# Designing a minibinder against 3-isopropylmalate dehydratase

The target was 3-isopropylmalate dehydratase from Sphingomonadales, possibly a single domain of it.

Target sequence: MPGFTPFTAPAFVLAEDDVDTDIIFPARFLLHTERKGLGRFAFHDRPALLEAYEAAGKPPVLLAGANFGCGSSREHAVWSLDGMGLTAVFAPSFGEIFRGNCANNGMVAGMMEPATLAALQALAKTGNDLAIDLAAQTVTCAGQEFAFTVPDSDREMLLAGWNNTTRILALHGQDITAFEKAQRSAAPWLWTEETEA

Starting binder sequence: QKFFDLDDPKDAIKYAAFRNLGNSIYKYAEKDGDDEEEKEYLLDKFKELKDNPDKIQETIKDILKKVDSKEIREELRVFKFLYFNP

Predicted complex (target, then binder):
């Protein structure tokens, strides 16, 4: 997964508070987890929202209300948002597990003060694009700068382009290699040249 | 079948390793243009891993013989490290 680089894009405004993981990804679609295109289930029970989003050209940035992604811990909500084309969400607050799942999937979940976000939402609604810089933790829109925050560990993952697995590989590579060497000595029949990383 | 005691830090790490691997296999199975038989194989093998903890390393070896994905190899490499070296 490539690391975050600054980009400029339009945003879609969904100022509703408490948009939970069931609103984002209805639980009845969990039976289709082995199926392609989880983005087709995003906001499935909100067809007017989906129609407005498509009419806006499917902006990759969402400006949301408080407690976005509250509810269950299932990563499917983030997978569905990624599948519909979102790469960044800004809100006053997030469900904590949902925010961590965003980082694991290359999605920015940026916290903004409510008044800061409201001003940004107003500018976005008039057709202004947002310039997003994760390293600086700023959004620039219509010549104005809007600060946001992301937990330091999540920001590191997003900037590096890591998920949980590649982060462990990057940070613990020597320990992993030492473990594998010991395992080969103890159980050589479980290893072949083709199973090496 | 082993049940994890999540108050035990070692069991918490093993549980997290299974959750991460499962989510990664499900996300891999969602991708367009990939072999549907391979995806069903991986989902079946993940269930086998959960149901047969005594055979985890043999099951992983079987997966690595049949699946030539760098992503899946990295997921299994990290899974073994977390599960057997908590």
């Amino acid at each position: 997964m490539p690391g975050f680089t600054p980009f400029t894009a339009p945003a879609f405004v969904l100022a509703e508070d408490d948009v939970d993981t069931d609103i984002i990804f209805p639980a009845r679609f969990l039976l289709h987890t082995e199926r392609k295109g989880l983005g087709r289930f995003a906001f499935h029970d909100r067809p007017a929202l989906l129609e407005a989003y498509e009419a806006a050209g499917k902006p990759p940035v969402l400006l949301a209300g408080a407690n976005f992604g509250c509810g269950s811990s299932r990563e499917h909500a983030v997978w569905s948002l990624d599948g519909m084309g979102l790469t960044a969400v800004f809100a006053p607050s997030f469900g904590e597990i949902f925010r961590g799942n965003c980082a694991n999937n290359g999605m920015v979940a940026g916290m903004m003060e409510p008044a800061t976000l409201a001003a940004l939402q107003a500018l976005a609604k008039t057709g202004n694009d947002l310039a997003i810089d994760l390293a600086a933790q700023t959004v620039t829109c219509a010549g104005q700068e809007f600060a946001f925050t992301v937990p330091d560990s999540d920001r590191e993952m997003l900037l590096a382009g890591w998920n949980n697995t590649t982060r462990i590989l990057a940070l613990h590579g020597q320990d992993i290699t030492a473990f594998e060497k010991a395992q080969r000595s103890a159980a050589p029949w479980l290893w072949t040249e083709e199973t090496e990383a | 079948q082993k049940f994890f005691d999540l108050d035990d830090p070692k069991d918490a790490i093993k549980y997290a390793a299974f959750r991460n691997l499962g989510n990664s296999i499900y996300k891999y199975a969602e991708k367009d243009g990939d072999d549907e038989e391979e995806k069903e194989y991986l989902l079946d093998k993940f269930k086998e891993l959960k149901d047969n903890p005594d055979k985890i390393q043999e099951t992983i070896k079987d997966i690595l013989k049949k699946v030539d994905s760098k992503e899946i190899r990295e997921e299994l490499r990290v899974f073994k490290f977390l599960y057997f070296n908590p």

All structures and all effects of sequence changes were inferred from computer predictions, and none was measured.

## The end of binder helix 1 and its loop

The first variant, E30V, ranked about level with the starting design. The binder's glutamate had rested against target K36 and L38 and hydrogen-bonded to the L38 backbone. Valine, whose side chain cannot form hydrogen bonds, lay against target E34 instead, while binder K65 picked up target T192. The glutamate's contacts appeared dispensable, and the starting sequence remained the working design.

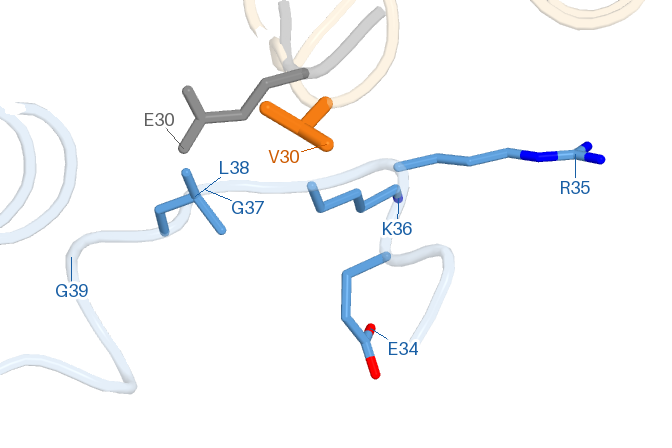
Binder E30V near target E34, K36 and L38, with the old side chain in gray, the new one in orange and target residues in blue. Only one of the repeated predictions is pictured each time, with dashes for its possible hydrogen bonds; a bond that most other predictions lack is treated as absent in the text.

G33Q left the modelled interface essentially unchanged and was not kept. This loop glycine had only grazed target K36, and the much longer glutamine found no lasting partner.

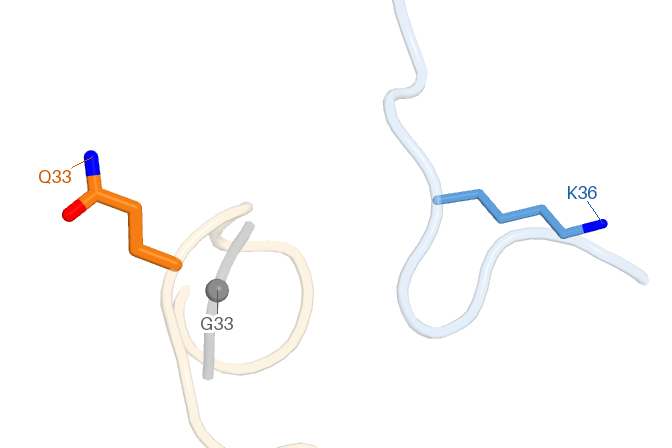
Binder G33Q beside target K36.

## Binder helix 4 at positions 73 and 78

With R73L, the modelled interaction got weaker. The binder's arginine had hydrogen-bonded to the backbone of target E194, whereas leucine, shorter and without a donor group, made no persistent contact. Binder E30 also lost contacts with target K36 and L38, and binder L64 with target T195. The missing arginine bond was a plausible cause, though not the only candidate, and R73 was retained.

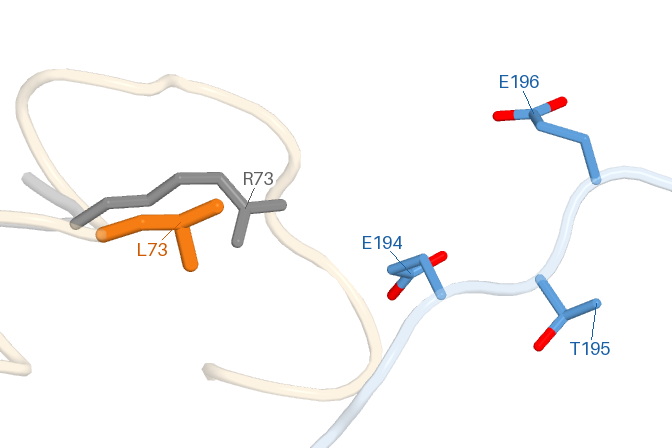
Binder R73L near target E194, T195 and E196.

V78A ranked lower than the working design. The binder's valine had nestled against T165, I168 and L169, a largely nonpolar patch on a target helix. Alanine, with two fewer methyl groups, scarcely reached them and probably left the patch poorly filled. New contacts from binder N23 to target E75 and binder F81 to target H172 did not make up the difference, so valine stayed.

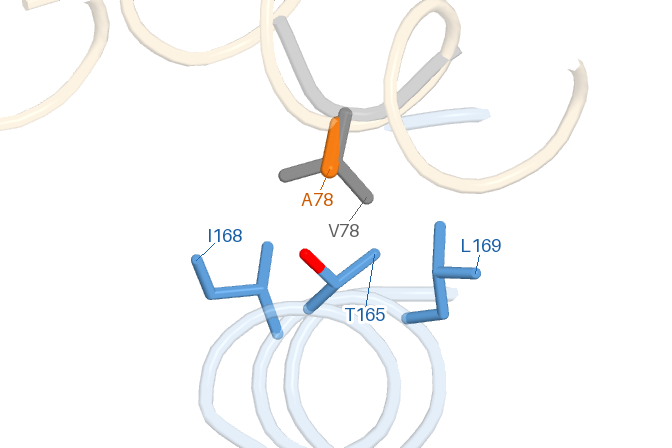
Binder V78A against target T165, I168 and L169.

## Binder helix 2

The replacement L43N made no appreciable difference to predicted binding. Neither leucine nor asparagine at this binder position touched the target consistently. Binder E30 lost its hold on target L38 without evident cost, and the variant was set aside.

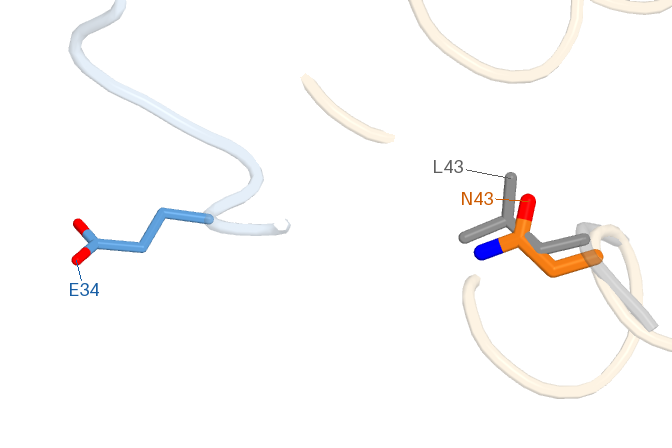
Binder L43N with target E34.

The modelled interface held steady with E36A. Alanine gave up the salt bridge between binder E36 and target K36 and only brushed target R35. Nearby, the binder's G33 backbone hydrogen-bonded to target R35, and binder K39 met target R35 and the T33 backbone. Either these contacts compensated or the salt bridge had contributed little. The working design kept E36.

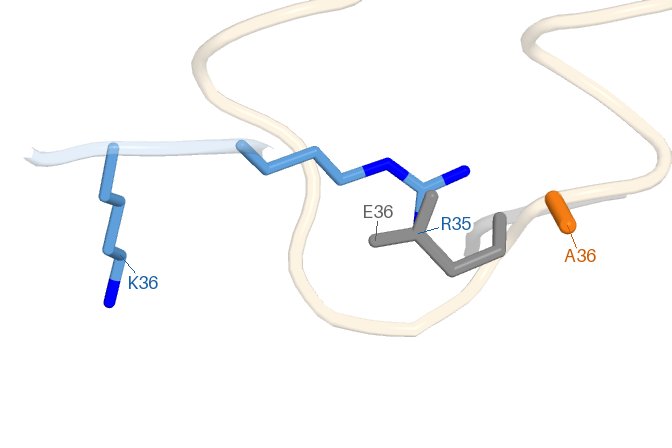
Binder E36A near target R35 and K36.

## The charged positions of binder helix 4

E74R ranked alongside the working design and was not adopted. Arginine leaned on target L169 as the binder's glutamate had, so the contact tolerated a reversal of charge. Elsewhere, binder N20 and N23 gained contacts with target N164 and E75, respectively, while binder E30 lost some of its own.

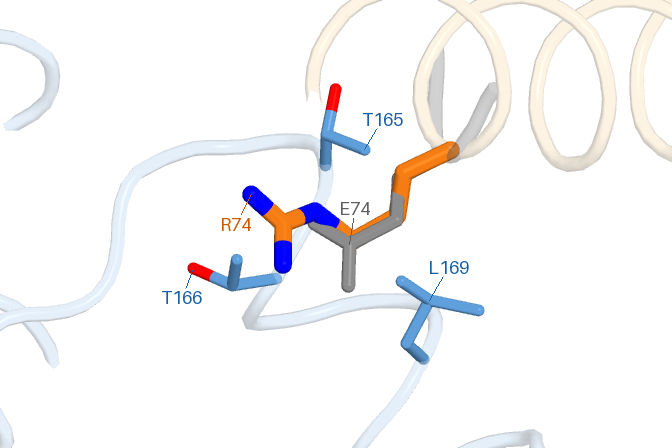
Binder E74R beside target T165, T166 and L169.

E74D was predicted to boost binding and became the working design. Aspartate kept both the negative charge and the contact with target L169, using a side chain one methylene shorter. Binder N23 gained packing against target E75, while binder E30, L64 and R77 each lost a contact. These shifts did not explain the gain. A shorter side chain may simply have fitted better than either glutamate or arginine.

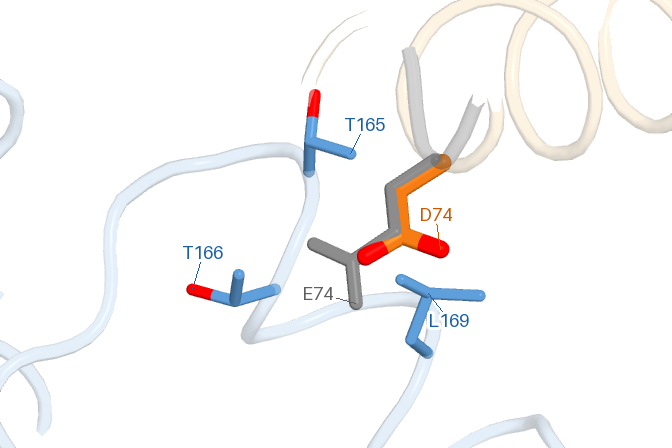
Binder E74D beside target T165, T166 and L169.

With K80Q, the modelled interaction was about as strong as before. The binder's lysine had lain against target W191. Glutamine preserved this, reached target F179 and hydrogen-bonded to target Q183, and binder Q57 made new contacts with Q183 and W191. However, binder N23, K61 and N85 each lost a contact. Gains and losses may have cancelled, and K80 remained.

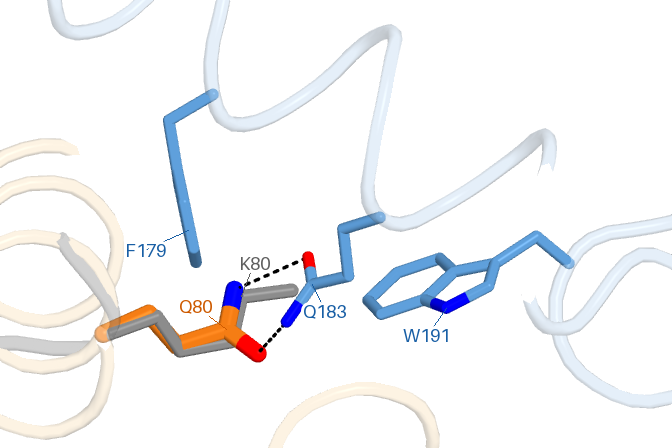
Binder K80Q among target F179, Q183 and W191.

## Binder helix 3 and position 20 of helix 1

L64Y had no clear effect on the ranking and was not carried forward. In the working design, binder L64 had no stable contact with the target. The larger tyrosine only skimmed target T192 and E194, apparently too lightly for its ring to help, although binder E58 did settle against target L190.

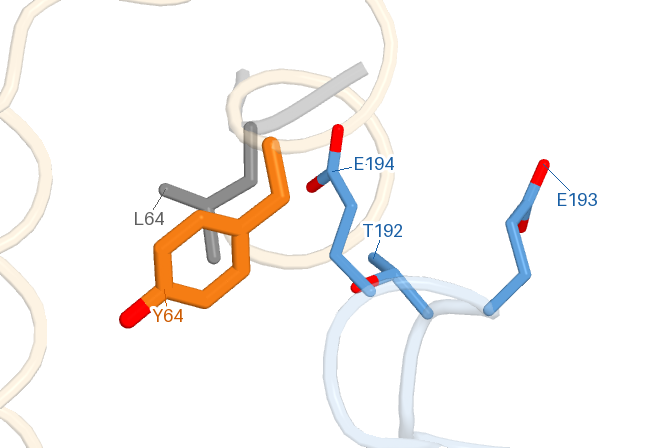
Binder L64Y near target T192, E193 and E194.

The modelled interface deteriorated with N20H. Histidine hydrogen-bonded to target T165 just as the binder's asparagine had, but packing was lost between binder N23 and target E75 and between binder L82 and target I168. The bulkier ring may have disturbed the seating of helices 1 and 4, a cost that a preserved hydrogen bond would not reveal. Asparagine was kept.

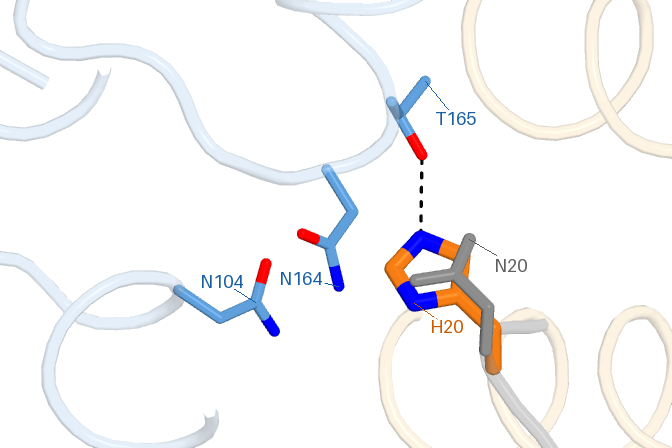
Binder N20H near target N104, N164 and T165.

Q57H neither raised nor lowered predicted binding noticeably. Histidine still rested on target L190 but lacked the glutamine's hydrogen bond to target Q183, and binder K61 slipped off L190. The bond to Q183 therefore seemed inessential. The working design continued with Q57.

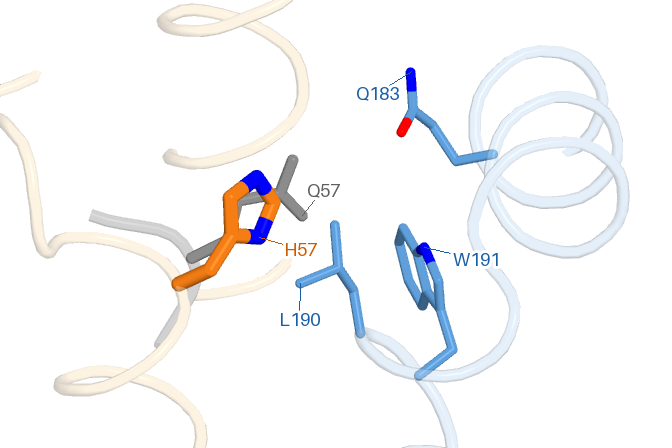
Binder Q57H near target Q183, L190 and W191.

## Binder helix 1 facing target H76 and W79

The Y26L variant ranked much like the working design and was passed over. The binder's tyrosine had packed against target H76 and W79, while leucine touched only W79. Neither an aromatic ring nor its packing against H76 appeared necessary here.

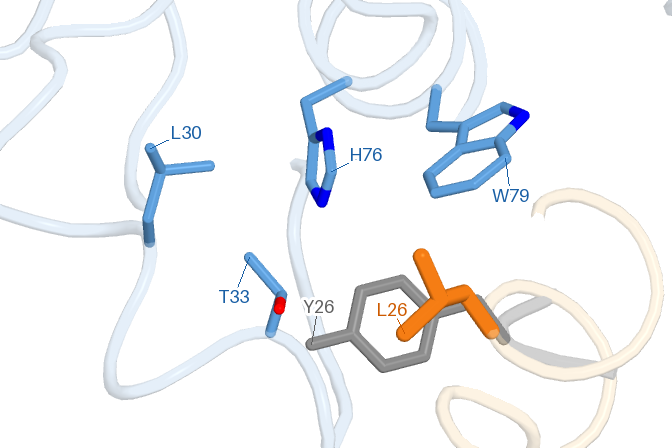
Binder Y26L facing target H76 and W79.

The modelled interaction got stronger with Y26E, which joined E74D in the working design. Glutamate maintained the contact with target W79 and hydrogen-bonded to target H76, while binder E30 lost a contact with target R35. Glutamate's methylenes can lie against a tryptophan ring as its carboxylate accepts a hydrogen bond from histidine. Since neither tyrosine nor leucine had made that bond, it was a reasonable explanation for the gain.

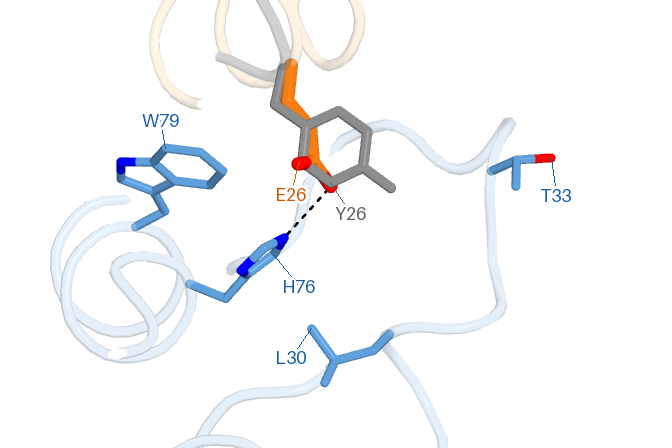
Binder Y26E facing target H76 and W79.

E30V, now made alongside Y26E + E74D, left the ranking about where it was and was not kept. Valine packed against target L38 and W79 but gave up the glutamate's hydrogen bond to the L38 backbone. Binder N23 lost its contact with W79, and binder E26 its bond to H76. The new nonpolar packing may have offset these losses, or the H76 bond may have been only part of the benefit of E26.

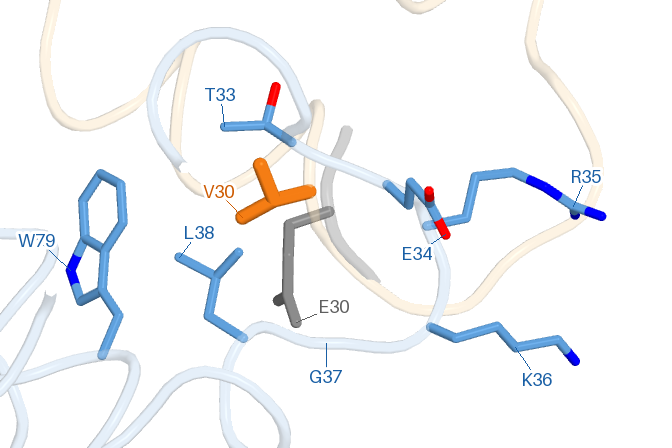
Binder E30V near target K36, L38 and W79.

Predicted binding was practically unaffected by N23S. Serine preserved the binder asparagine's hydrogen bond to target E75 and its contact with target W79, losing only the packing against E75. A smaller polar side chain seemed sufficient but offered no advantage, so N23 stayed.

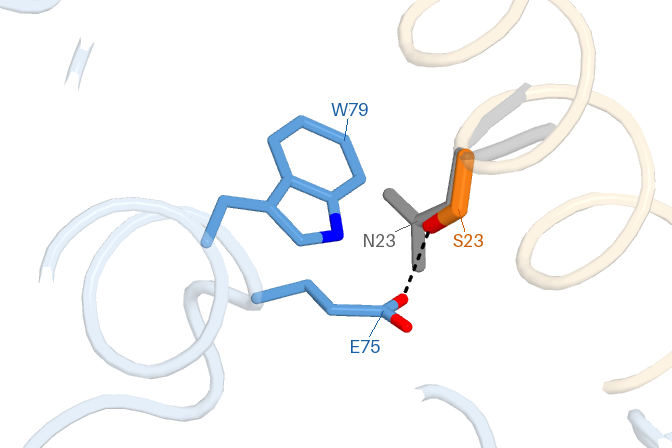
Binder N23S beside target E75 and W79.

## Binder helix 4 facing target I168 and L169

In the working design carrying Y26E + E74D, V78A was predicted to diminish binding and was discarded. As before, alanine hardly reached target T165, I168 and L169, where valine had packed, and binder F81 gained a contact with target H172. The same result in two backgrounds supported the inference that this patch needed more nonpolar bulk than a methyl group supplied.

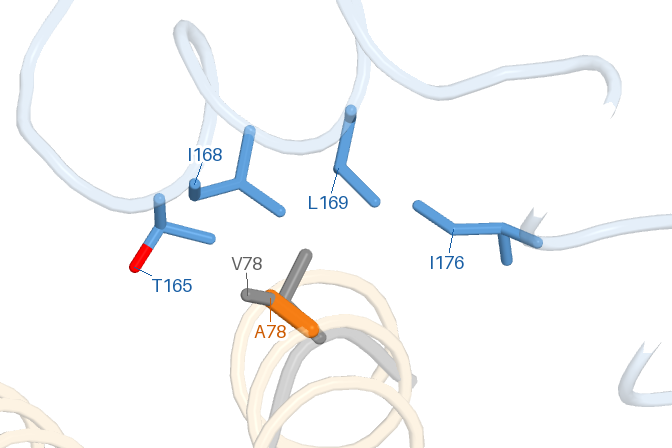
Binder V78A against target T165, I168, L169 and I176.

## What this target wants from a binder

The best design overall carried Y26E + E74D. It ranked higher than the starting design, and its interface was predicted with confidence.

Final binder sequence: QKFFDLDDPKDAIKYAAFRNLGNSIEKYAEKDGDDEEEKEYLLDKFKELKDNPDKIQETIKDILKKVDSKEIRDELRVFKFLYFNP

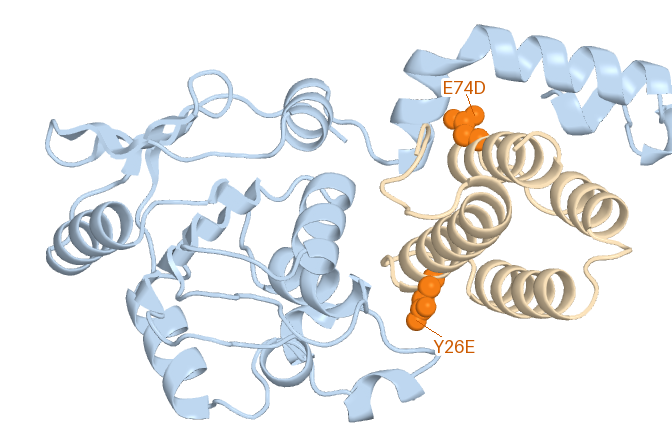
The whole final complex, with the target in pale blue, the binder in pale orange and the side chains that differ from the start as orange spheres.

On binder helix 4, the predictions favored valine over alanine at position 78, against target T165, I168 and L169. They preferred aspartate at 74, beside target L169, and arginine over leucine at 73, although R73's bond to target E194 was not among the final contacts. Binder F81, L82 and F84 extended the nonpolar surface across target I168, I176 and F179, while binder E75 hydrogen-bonded to target T165 and binder R77 formed a salt bridge with target E180. These five positions were never varied, so their importance rested on modelled contacts alone.

On binder helix 1, the predictions favored polar side chains of suitable size: asparagine at 20 for target N164 and T165, asparagine or serine at 23 for target E75, and glutamate at 26 for target H76 and W79. Binder K27, also untested, hydrogen-bonded to target N105, and on helix 3 the unvaried K61 bonded to the backbone of target W189.

Binder positions 30, 33, 36, 43, 57, 64 and 80 tolerated the replacements tried without a predicted gain, even when contacts were added. The changes that the predictions argued against were shrinking V78 to alanine, enlarging N20 to histidine and exchanging R73 for leucine.